The starting design is a nanobody modelled against a SnoaL-like domain-containing protein, leaning on it mainly through its CDR1 and CDR2 loops.

Nanobody: EVQLLESGGGEVQPGGSLRLSCAASGFTLVMSRLHWYRQAPGKQREWVSTINMLGNTEYAESVKGRFTISRDNAKNTLYLQMSSLRAEDTAVYYCARNDEEDDDDLVWGQGTLVTVKP

Target: MPDRDIVEAFAKRLENGDFVGAIEQFYMPDAATYENNAAPTVGRDKLADKERGVLAAFKQVTAVRLGSSLIDGDIVASRWKFSFTNAEGVTRTLEEVAWQTWRGNEIIEERFFYDPKQLGR

Co-folded model of the target and the binder:
Amino acid sequence: MPDRDIVEAFAKRLENGDFVGAIEQFYMPDAATYENNAAPTVGRDKLADKERGVLAAFKQVTAVRLGSSLIDGDIVASRWKFSFTNAEGVTRTLEEVAWQTWRGNEIIEERFFYDPKQLGR
Amino acid sequence: EVQLLESGGGEVQPGGSLRLSCAASGFTLVMSRLHWYRQAPGKQREWVSTINMLGNTEYAESVKGRFTISRDNAKNTLYLQMSSLRAEDTAVYYCARNDEEDDDDLVWGQGTLVTVKP
């Protein structure tokens, strides 16, 4: 069961824009992440590389947690709003739920749930 | 205005490989879902693969394990790496993106021909 202080530290890391640092500090080496029902990204290093690619593609990426994280045993659920701004200043937002399984104070599995239409038409 | 221009098509032997490129002229490419479609002679255009702005990929069952979609955001270019090519892969290959104004429309490139010879 993760400590709430650690879950809050994770959330603060994201809200400060350190997405790669959050992956490297709070995810287990073999963690798996899912976007809706897509095949997972398996491995912390692969997830960090994927995130570096996203960050390189945009002028700015920001995250805001919408309300408090819900913790029930090893499960943490949080609502997030991400904003992706391109070089031309156009911003697209994504609201999603992050459903995480923790082992102690580290994430072993995460699934994001969202309406894919938010990612562009 | 975004324009899409495919290249890299040609003739190849069965079992061979090709890499298709799709050059885009606008930065909004990174915001779009990007697709490869193909159209064999006398057939309907069919979906091949998709990549979204987060880098998540999907593939038609007929090409899984043989084709890889990718993008290079610095070059504003979409790629399709094709390997283990078969005669049934012969088609004109099109890149496409979702239209930003109309939710169900695609904006198409001109296409590039891939011919797999005996």

All structures and outcomes here are computed predictions, with no experiment behind them. Numbering runs sequentially along each chain, not by an antibody scheme.

Binder V30, M31, M53 and L54 cover a largely hydrophobic patch that includes target V54, F58, F84 and L119. Binder N56 hydrogen-bonds to target K50, while N98 and D103 in CDR3 rest against target R121.

Binder L54 touches target V54, F84 and L119, while binder N98 meets target R121 and binder E100 grazes it. Would L54->F/N98->D/E100->D be expected to raise or lower binding? Lower it, most likely, and by a lot. The variant cannot be placed reliably, so contacts offer no explanation. The start remains the incumbent, the best design so far and the basis for the next trial.

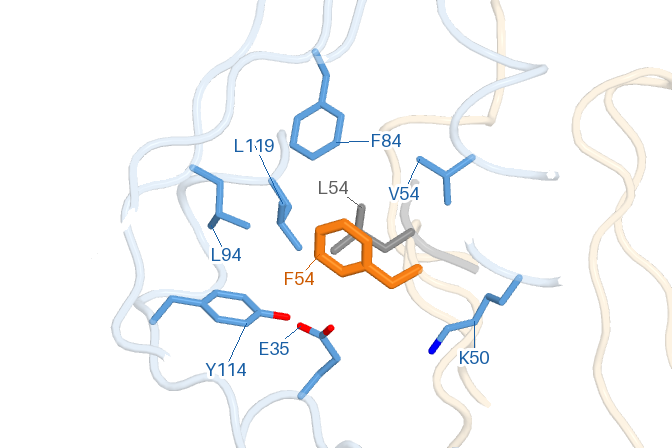
L54->F near target V54, F84 and L119, with the old side chain gray, the new one orange and target residues blue. In every panel, a dashed line is a polar contact in that particular model; the discussion ignores those that don't recur across predictions.

Binder D99, unlike L54 and N98, has no steady partner. Is the L54->F/N98->R/D99->A variant a poorer binder than the incumbent? Yes, it is predicted to be poorer, again with an uncertain pose. Phenylalanine may be too bulky at 54, but neither trial isolates it.

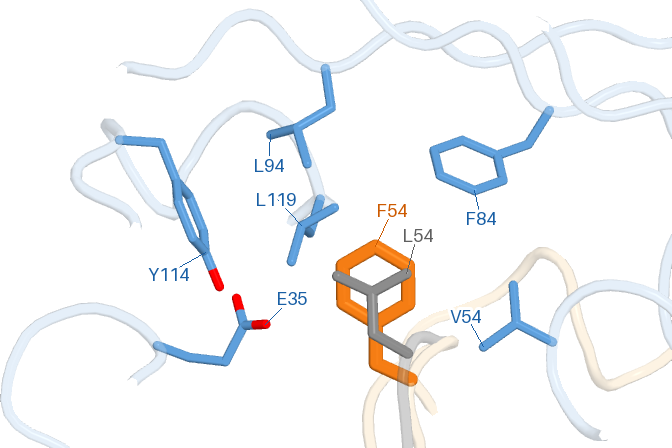
L54->F among target V54, F84, L94, Y114 and L119.

Binder G55, in CDR2, makes no lasting contact. After G55->L, how well does the nanobody bind? Probably better than before, and the change is kept. Leucine lies against target G53 and V54, presumably burying surface that glycine leaves open.

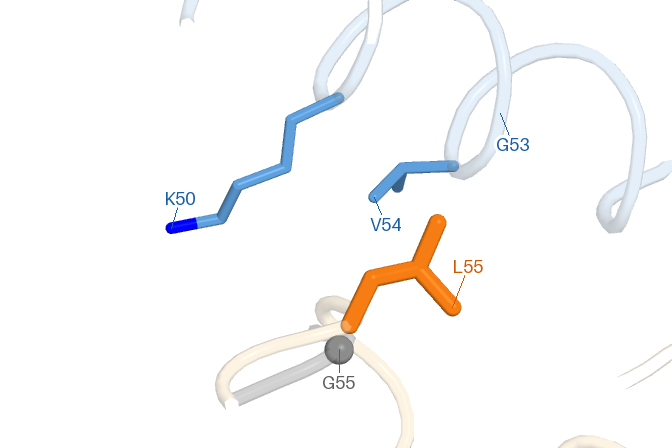
G55->L beside target K50, G53 and V54.

Binder L55 now covers target G53 and V54, while binder E100 has no steady contact. If L55->V/E100->D went in, would the complex be more or less stable? Less stable, by prediction. Valine only brushes target K50 and V54, suggesting it is too short. Binder D100 finds no partner, and binder N98 leaves target R121.

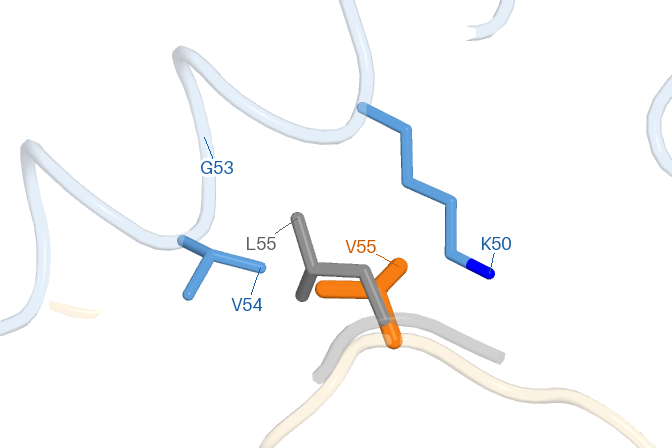
L55->V beside target K50, G53 and V54.

Would you expect L55->G/N98->D, altering that same leucine and a contact with target R121, to loosen the binder's hold? Yes, the modelled hold loosens. Glycine merely grazes target K50, and aspartate barely reaches target R121. Losing the leucine's packing probably contributes.

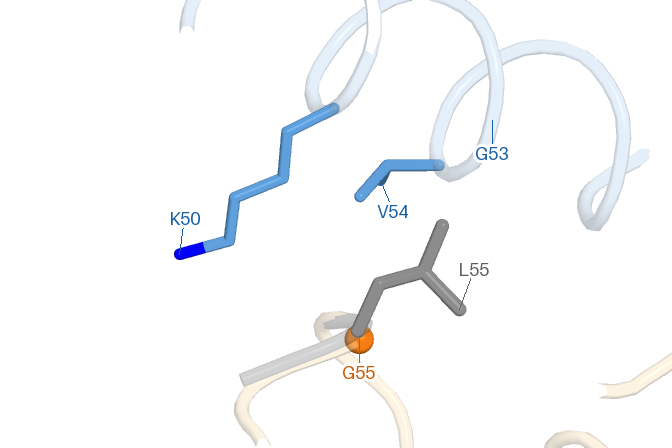
L55->G beside target K50, G53 and V54.

Binder R33 lies against the like-charged target R121, binder L54 against target F84 and L119, and binder N56 against target E35 and K50. Should you expect R33->Y/L54->K/N56->Y to leave binding intact, or change it? Change it, much for the worse, in the prediction. Binder Y33 meets target L119 and R121, and binder Y56 hydrogen-bonds to the backbone of target A39. The lysine forms salt bridges with target E35 and E96 but abandons the hydrophobic contacts, which may cost more than the new bonds repay.

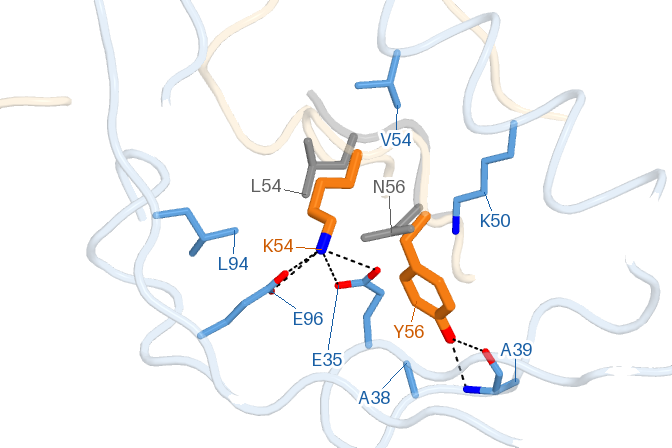
L54->K/N56->Y near target E35, A38, A39, K50 and E96.

Binder M53 nestles among target F58, F84, R92 and L119. Would M53->F be expected to raise or lower binding? Lower it, most likely. The ring keeps the same partners and adds none, while binder N98 loses target R121. The contacts do not clearly explain the drop.

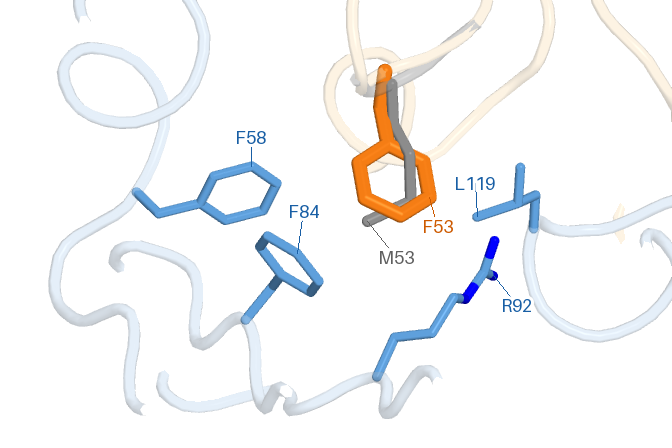
M53->F among target F58, F84, R92 and L119.

Alongside M53, binder M31 touches target F58, N86, V90 and R92, and binder N52 skims target L119. Is M31->D/N52->V/M53->E a poorer binder than the incumbent? Yes, far poorer by prediction, and no dependable pose emerges. Putting two carboxylates against a hydrophobic patch is a plausible cause, since burying charge is costly.

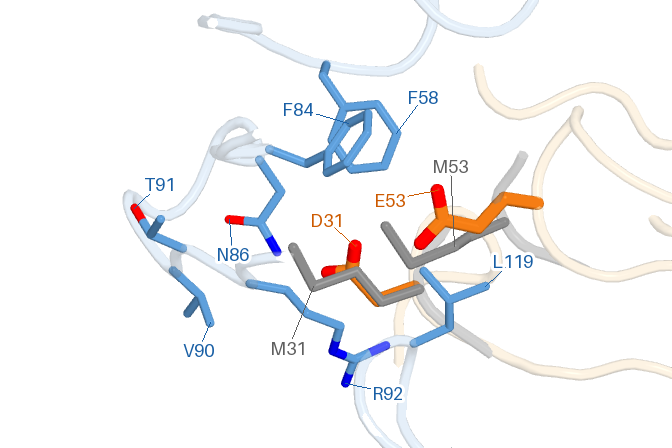
M31->D/M53->E, laid onto the earlier design's pose, near target F58, F84, R92 and L119.

Binder M31 still holds those contacts, and binder R33 still faces target R121. After M31->F/R33->L, how well does the nanobody bind? Probably better than before, so both changes join the incumbent. Phenylalanine keeps methionine's partners and its backbone hydrogen bond to target R92, while leucine settles on target G120 and R121. A broader hydrophobic surface, relief of charge repulsion or both could be responsible.

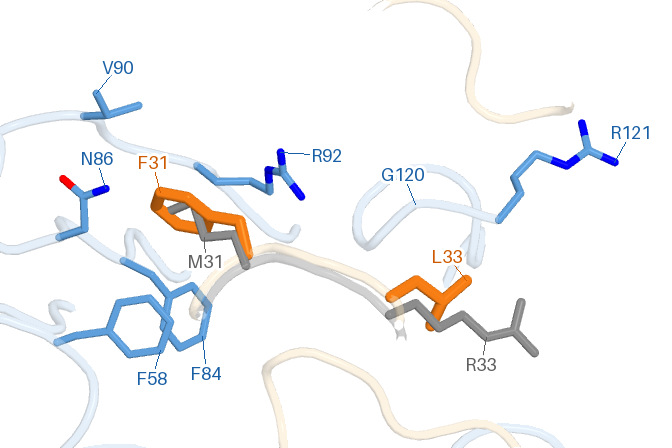
M31->F/R33->L with target F58, N86, V90, R92, G120 and R121.

Binder N98 now hydrogen-bonds to the backbone of target R121, and binder M53 sits as before. With M53->F/N98->T, would the complex be more or less stable? Less stable, as modelled. The ring again gains no partners and threonine has no steady contact, though their separate effects are unresolved.

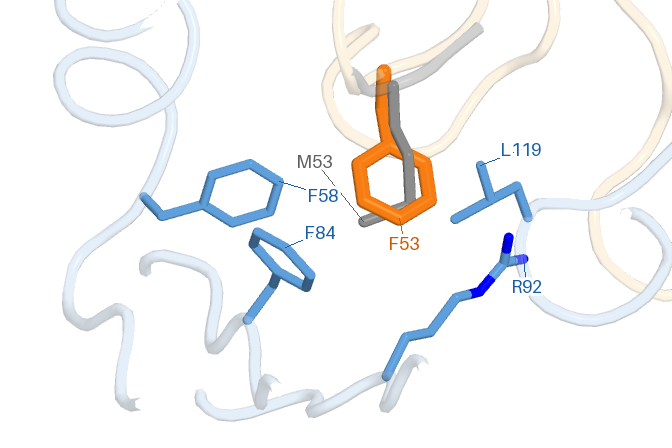
M53->F against target F58, F84, R92 and L119.

Binder T28 and N52 lightly touch target N86 and L119 respectively, and binder N98 retains its hydrogen bond. Would you expect T28->S/N52->D/N98->T to loosen the hold? No, it is predicted to tighten, and all three changes carry forward. Binder S28 and T98 make little or no contact, but binder D52 forms a salt bridge with target R121. Further bridges link binder E58, E100 and D103 to target R121, R92 and K117 respectively, so charge pairing is a likely reason for the combined gain.

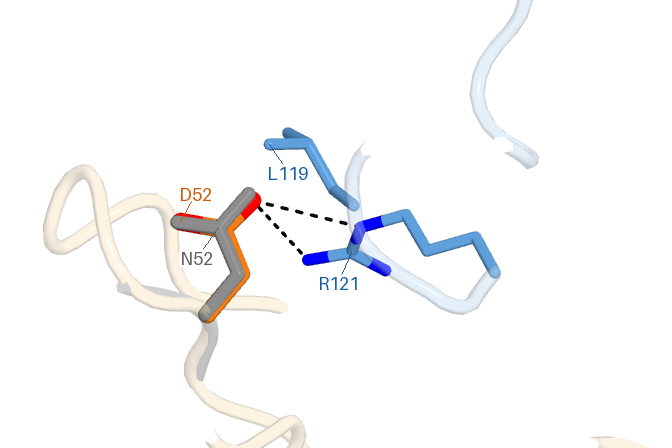
N52->D near target L119 and R121.

Binder S32 and D105 have no steady partners, while binder M53 touches target F58, F84 and L119. Should you expect S32->A/M53->F/D105->E to leave binding intact, or change it? Leave it about intact, by prediction, and the incumbent stays. Contacts at all three positions are unchanged, though binder D52 gains target L119. Phenylalanine seems tolerable in this setting, without evident benefit.

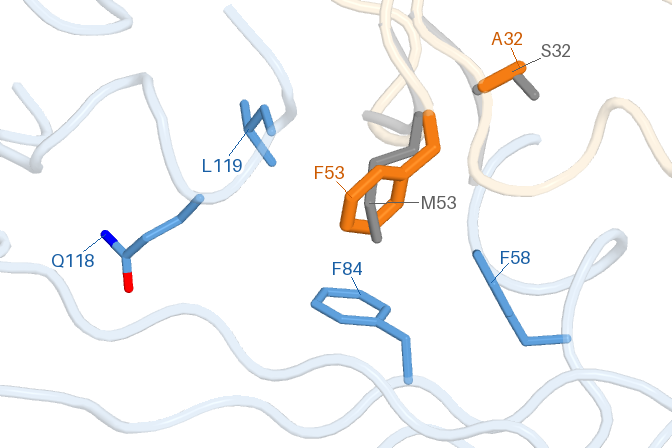
S32->A/M53->F near target F58, F84, Q118 and L119.

Binder D52 and E58 both pair with target R121. Would D52->S/E58->D be expected to raise or lower binding? Lower it, most likely. Serine only grazes target L119 and both salt bridges vanish, which suggests that pairing with this arginine matters.

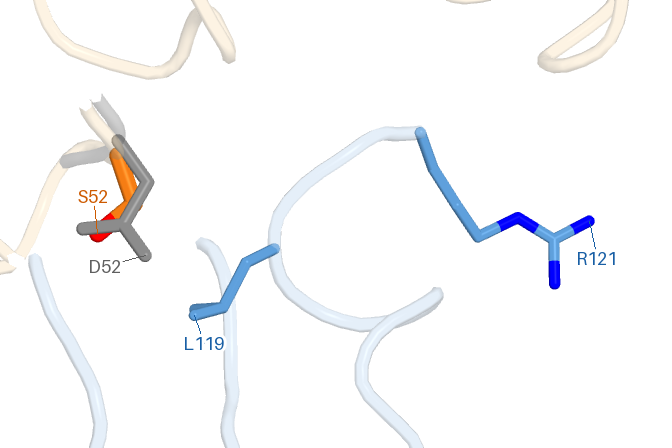
D52->S near target L119 and R121.

Binder D52 bridges to target R121, binder L55 covers target K50, G53 and V54, and binder N56 hydrogen-bonds to that lysine. Is D52->N/L55->G/N56->K a poorer binder than the incumbent? Yes, it is computed to be much poorer. Both incumbent bridges to target R121 disappear, although binder D103 forms another. Glycine makes no steady contact, and the new lysine meets target E35 and A38 without the old hydrogen bond. These losses probably add up.

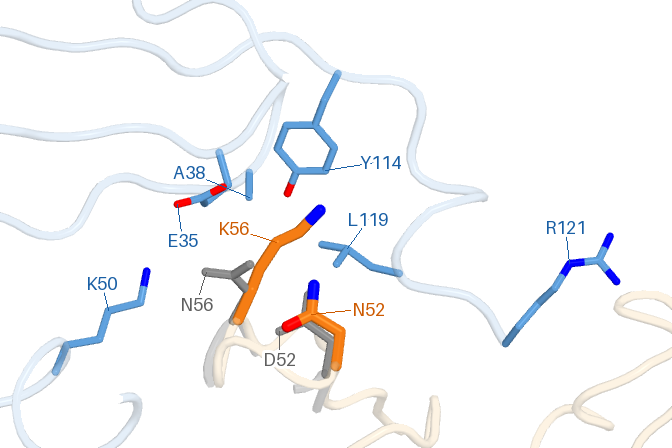
D52->N/N56->K near target E35, A38, K50, L119 and R121.

Binder L54 still rests on target F84 and L119. After L54->N alone, how well does the nanobody bind? Probably far less well than before, with no trustworthy pose. Asparagine is close to leucine in size but polar, which points to a need for hydrophobic character here.

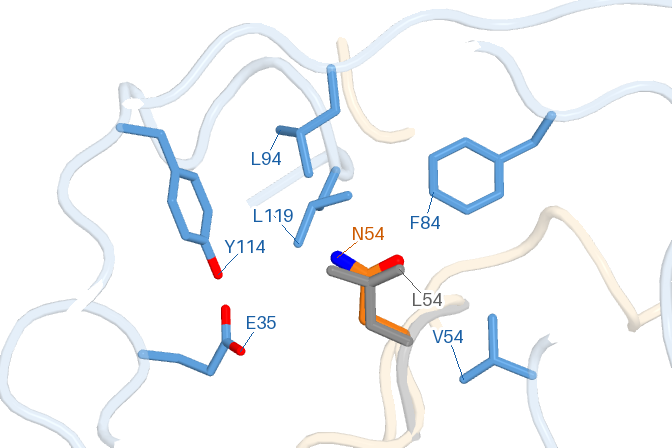
L54->N, laid onto the earlier design's pose, among target V54, F84, L94 and L119.

If L54->M/E58->D went in, altering that leucine and a salt bridge to target R121, would the complex be more or less stable? About equally stable, as modelled, so the incumbent stands. Methionine touches target V54, F84 and L119, apparently filling leucine's role. Aspartate keeps the bridge this time, while binder D103 loses its bridge to target K117.

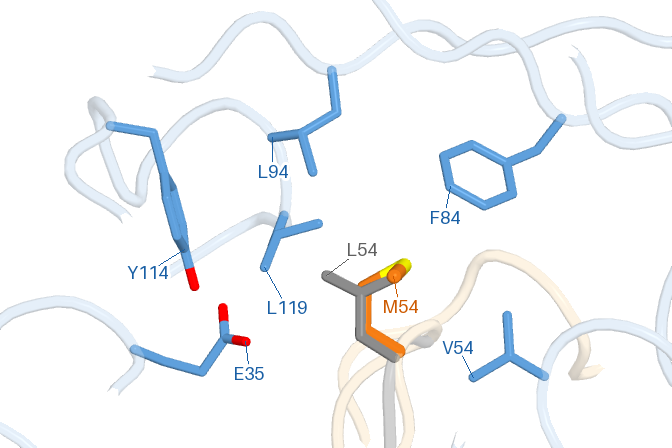
L54->M among target V54, F84, L94, Y114 and L119.

The best design overall carries T28->S/M31->F/R33->L/N52->D/G55->L/N98->T. It is predicted to bind far better than the start, with moderate confidence in the modelled interface.

Final nanobody: EVQLLESGGGEVQPGGSLRLSCAASGFSLVFSLLHWYRQAPGKQREWVSTIDMLLNTEYAESVKGRFTISRDNAKNTLYLQMSSLRAEDTAVYYCARTDEEDDDDLVWGQGTLVTVKP

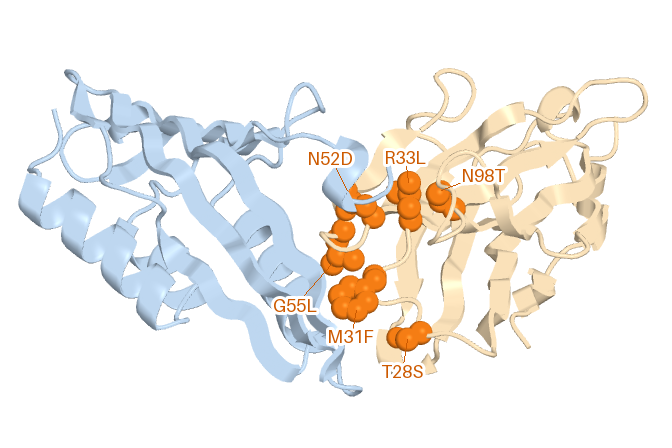
The final complex, with the target pale blue, the binder pale orange and side chains that differ from the start as orange spheres.

Against this target, the predictions favor a hydrophobic core in which binder F31, M53 and L54 together cover target F58, F84 and L119. Leucine or methionine suits binder position 54, and methionine is the safer choice at 53. Leucine at 55, the one gain traced to a single change, extends the core over target G53 and V54.

Around that core, they favor uncharged binder L33 and acidic D52 and E58 facing target R121, with binder N56 retained beside target K50. They argue against polar or charged residues in the core, and against shortening binder position 55. Phenylalanine at 53 or 54 appears in no improved design, so extra bulk is no sure route to better predicted binding.